Side-chain edits in a minibinder against a VapC family toxin

The target was a VapC family toxin of a type II toxin-antitoxin system, from Bacteria candidate phyla, and the sequence used may represent a single domain.

Target sequence: MGEIEVRILATLRKYHFVGVDTMGFIYHFEKNENYQPFTTVLFDSIESGAIKAVTSIITLLEVLVRPKKERNKHLVEEYKFLLQTFPNLEMVSLDEKTADIASSLRAEYNIKTGDAFQVASSILAGAKAFVTNEPSLKRIDRLDIIIMKEVLGI

Starting binder, 87 residues: NDEIIEEVFRILREYAKTGDIERFLRELEALAKRSPIVREALEVALAEHEAAGGGFRTRREQLRFIRRLIEIFRERQEEDERRRRRQ

Predicted complex (target, then binder):
């Protein structure tokens, strides 16, 4: 295990339970060259049970957009299967409680609706941190925000 | 072929609901008799899984196998499609 992977694991291990933004999944599924060191450690840790994860149903919406634009039925079904069955990962639906928290986040921090629902879903589920690549979310003080590119030093 | 692809997806969806690896493998083996692409993907995935020391005892092992199988199946479908276009 390299030094960067050790740093990433050390960062994640501080939190038993994390929320994961859509971009974490996209970078992982598409094997993004720059973020794969982070997403590999993240998803290996979730798969093994070293940490638990939660994400909003919005993640499903977003990961399917490109495969649907490309009319790639195989990939659409593959991504659905992966999200449905990934060990130690909860994908939560939006409900009135989530919307209430999301509205408070939007009112206080002026963040986009999608981000508000992602963070709200993490808060409601009891996650201790939220993994994202959107630096503007760092102003949220309701839970710790882990910025992937900052951990990677890029 | 769309029919074979739809059957693969049906088998996957049933596993997602039930977690029944024995039924999954049984149905996939039956489909492999009707499709050389499914047969090859299954053979390669099984060989890779065994070589890595994997079994089917835990859900984690089962899902690792299935994810790799889906990947191989996709690659073979894309290769077959490219060959058909050249003809």
């Amino acid at each position: 295990m390299g030094e960067i992977e050790v740093r990433i694991l050390a960062t994640l291990r501080k939190y038993h339970f994390v929320g994961v933004d859509t971009m974490g999944f996209i970078y992982h599924f598409e094997k993004n060259e720059n973020y794969q060191p982070f997403t590999t450690v993240l998803f290996d840790s979730i798969e093994s049970g070293a940490i638990k994860a939660v994400t909003s149903i919005i993640t499903l919406l977003e990961v399917l957009v490109r495969p649907k634009k490309e009319r790639n039925k195989h990939l659409v079904e593959e991504y659905k299967f992966l999200l449905q069955t990934f060990p130690n990962l909860e994908m939560v639906s939006l409900d009135e409680k989530t919307a209430d928290i999301a509205s408070s986040l939007r009112a206080e921090y002026n963040i986009k609706t999608g981000d508000a629902f992602q963070v709200a879903s993490s808060i409601l589920a009891g996650a201790k941190a939220f993994v994202t690549n959107e630096p503007s979310l760092k102003r949220i003080d309701r839970l710790d925000i882990i910025i992937m590119k900052e951990v990677l030093g890029i | 072929n769309d029919e074979i692809i739809e059957e693969v997806f049906r088998i996957l969806r049933e596993y997602a609901k039930t977690g029944d690896i024995e039924r999954f493998l049984r149905e996939l083996e039956a489909l492999a008799k009707r499709s050389p692409i499914v047969r090859e993907a299954l053979e390669v995935a099984l060989a890779e899984h065994e070589a890595a020391g994997g079994g089917f005892r835990t859900r984690r092992e089962q899902l690792r196998f299935i994810r790799r199988l889906i990947e191989i199946f996709r690659e073979r479908q894309e290769e077959d499609e490219r060959r058909r276009r050249r003809q």

The site was mostly helical, comprising target Glu47, Ser48 and a stretch from Lys73 to Pro87 that mixed charged and hydrophobic side chains. The binder faced it with helices 1 and 4. All structures and binding effects here were computed and would need confirmation by experiment. Every edit was made to the binder, and each mutant was built on and compared with the best design so far.

1. Arg13Gly/Arg60Tyr was predicted to leave a weaker binder. In helix 1, glycine gave up the salt bridge from Arg13 to target Glu77, while in helix 4, position 60 shifted its contact from target Ser48 to Glu47. The lost charge pair was a plausible cause, although the edits were not separated.

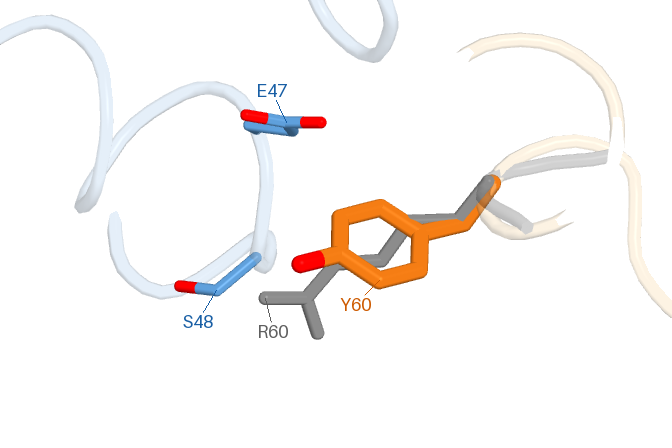
Arg60Tyr beside target Glu47 and Ser48, with the old side chain gray, the new one orange and target residues blue. These views use one predicted model apiece and draw its polar contacts as dashes; only those that persist from model to model count as bonds in the text.

2. Ile70Leu, in helix 4, left predicted binding about as it was. Both isomers lay against target Glu78 and Phe81, suggesting that either hydrophobic shape fitted. The starting design was retained.

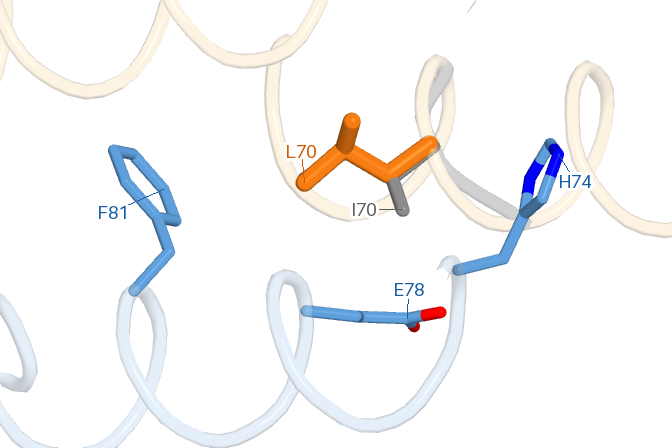
Ile70Leu with target His74, Glu78 and Phe81.

3. The effect of Arg74Glu was a sharp fall in predicted affinity. This helix 4 arginine had rested against target His74 and formed a salt bridge with target Glu78. The mutant could not be placed reliably, but the reversed charge probably turned attraction into repulsion.

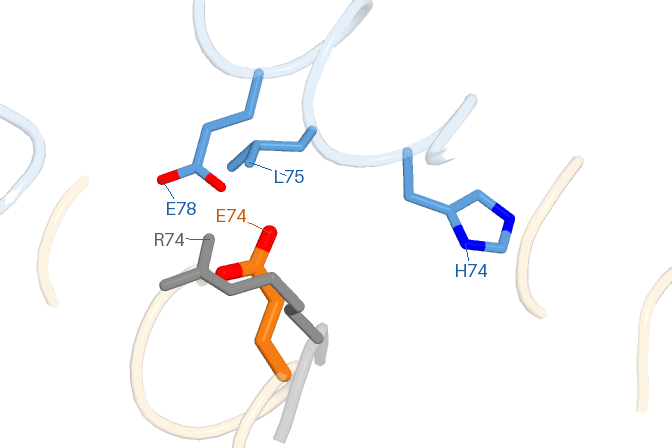
Arg74Glu with target His74, Leu75 and Glu78.

4. The modeled complex suggested that Glu71Arg/Gln77Leu tightened binding. Neither new helix 4 side chain held a steady target contact, and the old Glu71 had only grazed target Lys31. Binder Phe9 gained a contact with target Glu78, but the contacts offered no direct explanation. Both edits were carried forward.

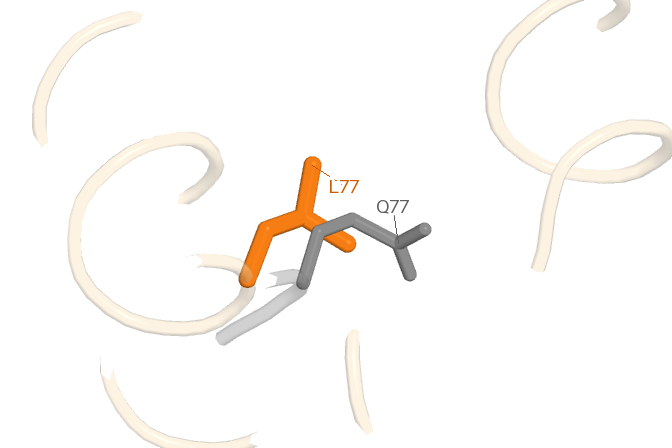
Gln77Leu, with no target residue near enough to be drawn.

5. Ile5Val/Ile70Leu gave a binder predicted to be about equally good. The shorter valine in helix 1 still reached target His74, and Leu70 preserved the contacts with target Glu78 and Phe81. Neither edit was adopted.

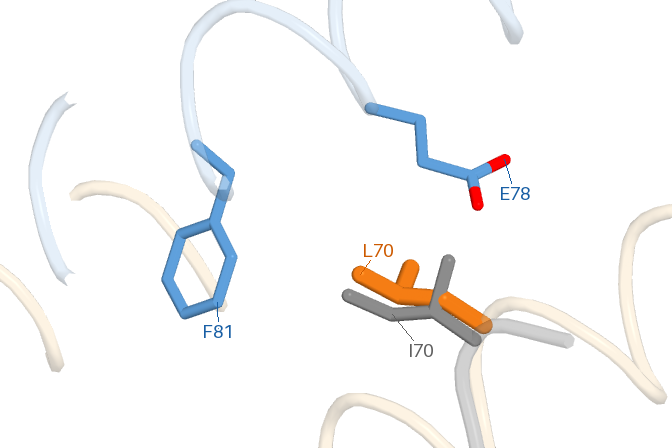
Ile70Leu with target Glu78 and Phe81.

6. Ile5His/Arg13Tyr/Ile70Leu weakened predicted binding. His5 touched target Glu77 as well as His74, and Leu70 kept the usual contacts, but Tyr13 exchanged the Glu77 salt bridge for contact with target Phe81. Binder Ala16 and Leu63 lost that ring, and Phe9 lost target His74. These losses apparently outweighed the gains, which included a salt bridge from binder Asp2 to target Lys73.

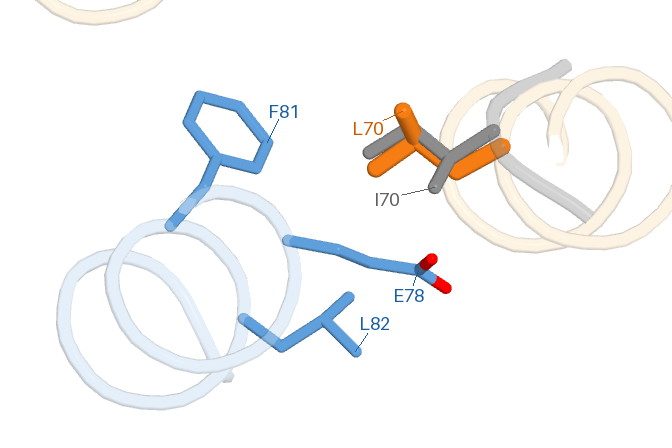
Ile70Leu with target Glu78, Phe81 and Leu82.

7. With Arg13Gln/Ala16Leu, predicted affinity fell. Neutral glutamine made no lasting contact in place of the salt bridge to target Glu77, while Leu16, also in helix 1, met target Phe81 as alanine had. Binder Glu6 newly paired with target Lys73, but Arg60 lost a contact with target Glu47. Removal of Arg13 was again a suspect, though never isolated.

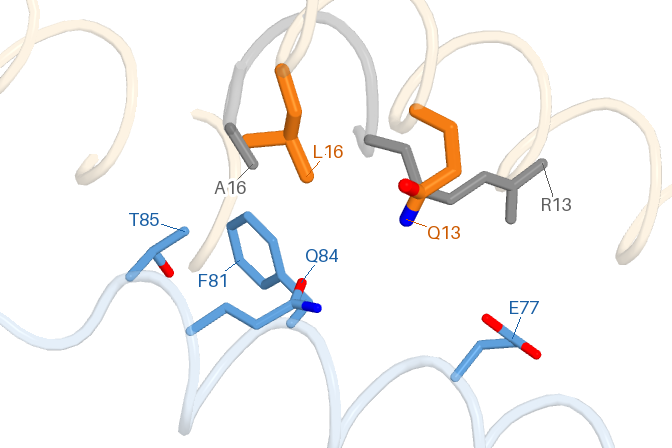
Ala16Leu and Arg13Gln with target Glu77, Phe81, Gln84 and Thr85.

8. Modeling indicated that Ile5Val/Tyr15Phe/Ile70Leu loosened binding. Phe15 in helix 1 settled against target Phe81, which tyrosine had only brushed in the best design so far, and Leu70 held its contacts, but Val5 slipped away from target His74. Only Tyr15Phe distinguished this mutant from mutant 5, so it appeared unfavorable in this particular combination.

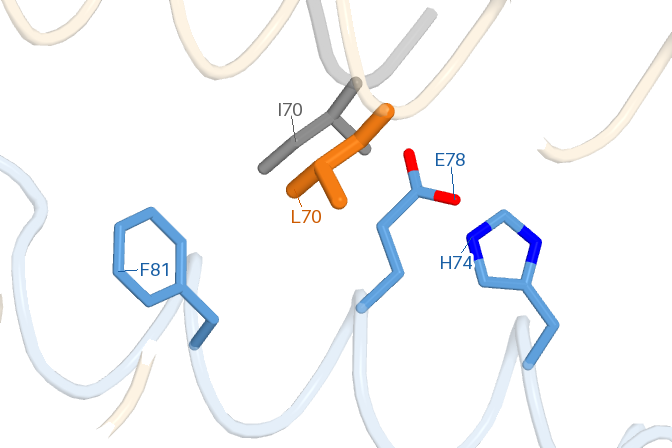
Ile70Leu with target His74, Glu78 and Phe81.

9. Phe9Ile/Leu12Phe left a far weaker binder by prediction. In helix 1, Phe9 had spanned target His74, Glu77 and Glu78, and Leu12 had adjoined target Phe81. No dependable complex emerged for the mutant. A ring at position 12 may have crowded Phe81, but the branched isoleucine could also have contributed.

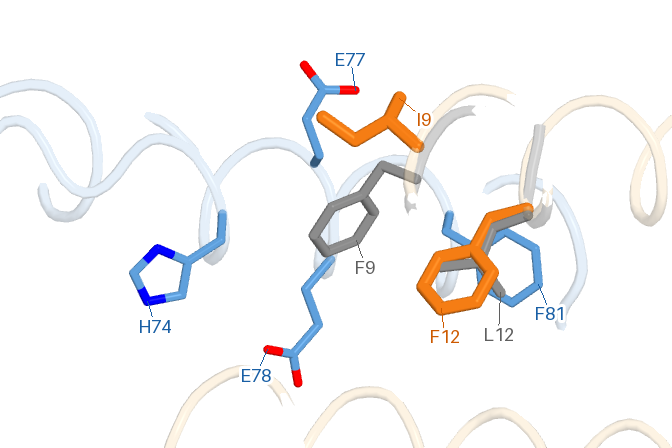
Phe9Ile and Leu12Phe with target His74, Glu77, Glu78 and Phe81.

10. Ala16Thr/Leu63Val/Arg74Glu reduced the expected binding strength. Thr16 added target Gln84 to its Phe81 contact, whereas the shorter Val63 in helix 4 kept target Phe81 and Thr85 but lost Pro87. Glu74 sat near the like-charged target Glu78, supporting the repulsion inferred for mutant 3. Binder Arg71 also approached the positive target Lys31, and Arg64 lost its salt bridge to target Glu47.

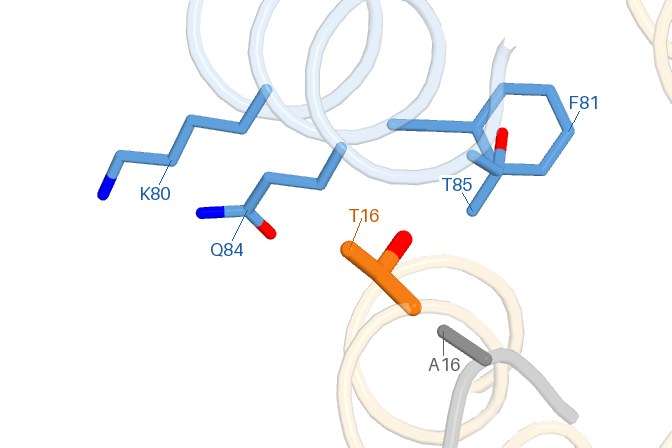
Ala16Thr with target Lys80, Phe81, Gln84 and Thr85.

11. The result of Val8Thr/Tyr15Phe/Ile70Leu was higher predicted affinity. Position 8 in helix 1 had no stable target contact before or after, Phe15 only skimmed target Phe81, and Leu70 matched the contacts of isoleucine. The gain was therefore unexplained. This mutant differed from mutant 8 only at positions 5 and 8, suggesting that the surrounding helix mattered. All three edits were carried forward.

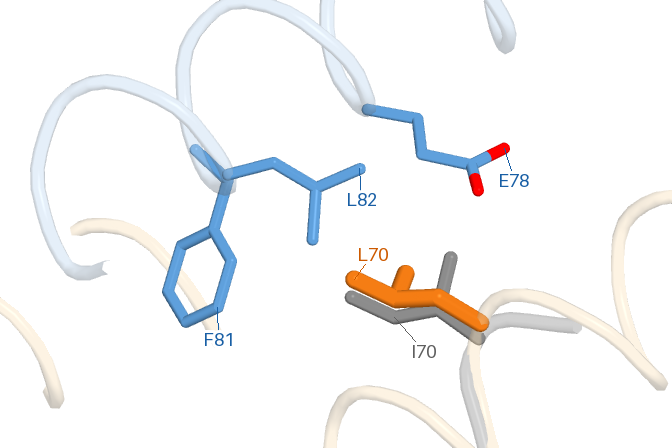
Ile70Leu with target Glu78, Phe81 and Leu82.

12. The model suggested that Phe15Tyr/Arg67Lys/Glu78Phe greatly loosened binding. Arg67 in helix 4 had formed a salt bridge with target Glu47 while lying against target Leu82 and Phe86, but lysine kept only a faint touch on Glu47. Tyr15 moved onto target Phe81, and binder position 78 lost its marginal contacts with target Asn72 and His74. Losing the reach and flat guanidinium group of arginine seemed the likeliest cause, although this was not tested alone.

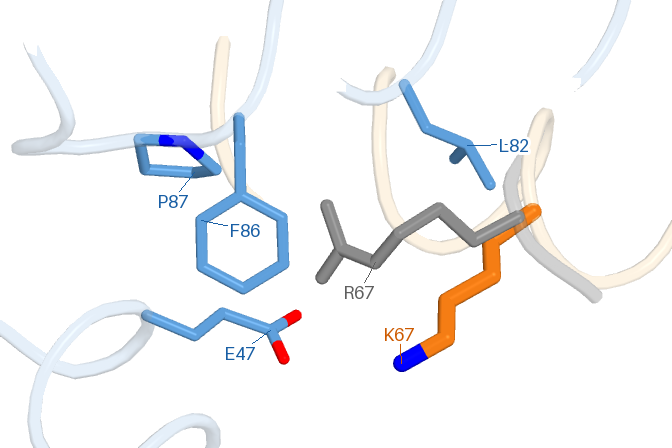
Arg67Lys with target Glu47, Leu82, Phe86 and Pro87.

13. Arg64Ala/Ile66Leu was predicted to leave a much weaker binder. In helix 4, Arg64 had paired with target Glu47 and Ile66 had flanked target Phe81. The mutant's position on the target was uncertain, so the missing charge and the altered branching both remained possible causes.

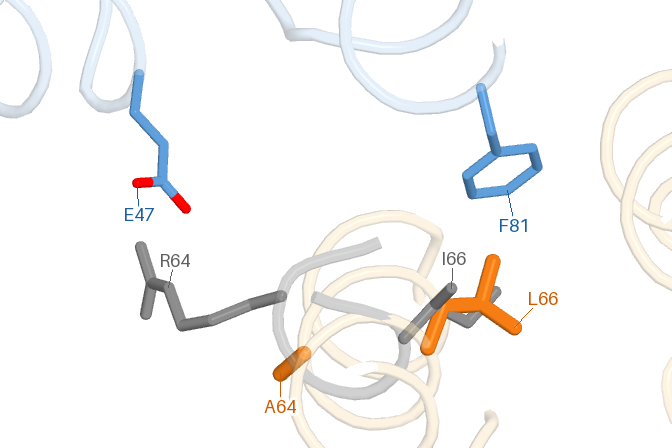
Ile66Leu and Arg64Ala with target Glu47 and Phe81.

14. Leu12Met, in helix 1, weakened computed binding. Methionine still touched target Phe81, so no lost contact accounted for the result. Together with mutant 9, this suggested that compact, branched leucine fitted beside the ring better than a flexible or bulkier side chain.

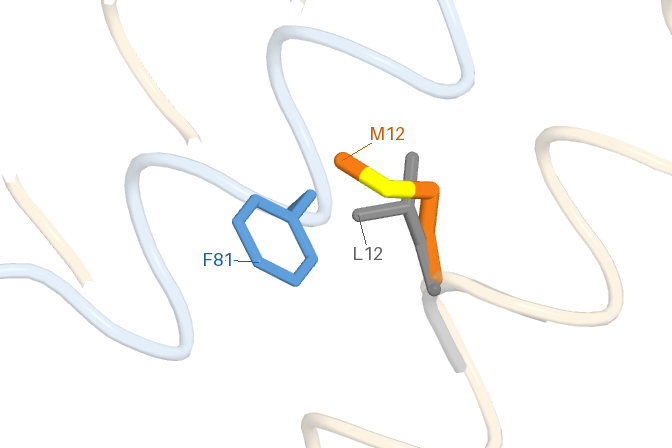
Leu12Met with target Phe81.

15. Under Phe9Ala, predicted affinity rose. Alanine kept the contact with target Glu77 but gave up target His74 and Glu78. Elsewhere, binder Ile5 gained target Lys73, Phe15 engaged target Phe81, and Phe73 met target His74. Removing the ring may have let the helices seat more closely, and it showed that an aromatic residue here was dispensable in the model. The edit was kept.

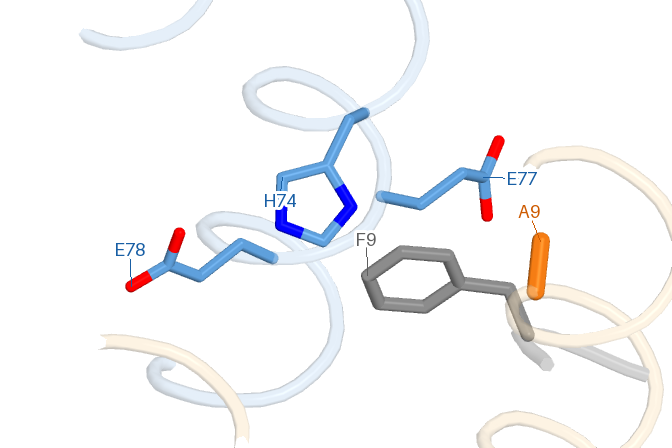
Phe9Ala with target His74, Glu77 and Glu78.

Mutant 15 was the best design overall, combining Val8Thr/Phe9Ala/Tyr15Phe/Ile70Leu/Glu71Arg/Gln77Leu. It was predicted to bind far better than the starting design, with a confidently modeled interface.

Final binder: NDEIIEETARILREFAKTGDIERFLRELEALAKRSPIVREALEVALAEHEAAGGGFRTRREQLRFIRRLLRIFRERLEEDERRRRRQ

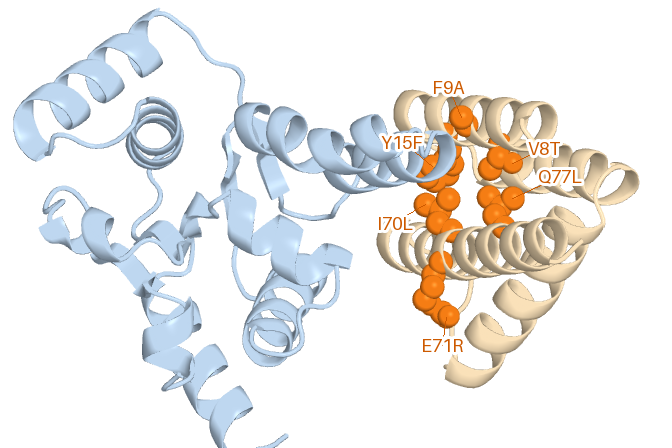
The final complex, with the target pale blue, the binder pale orange and side chains differing from the start as orange spheres.

The predictions favored a hydrophobic cradle for target Phe81, formed by binder Leu12, Phe15, Ala16, Leu63, Ile66 and Leu70, with isoleucine also tolerated at position 70. Around it they favored arginines facing the target's acidic residues: Arg13 for Glu77, Arg74 for Glu78, and Arg64 and Arg67 for Glu47, with Arg60 alongside. Binder Ile5, Phe73 and Leu77 covered target His74, while position 9 did best with a small alanine. The clearest changes to avoid, each tested alone, were glutamate at binder position 74 and methionine at position 12. Replacing Arg13, Arg64 or Arg67, even with lysine at 67, was also disfavored, although that evidence came only from combined edits.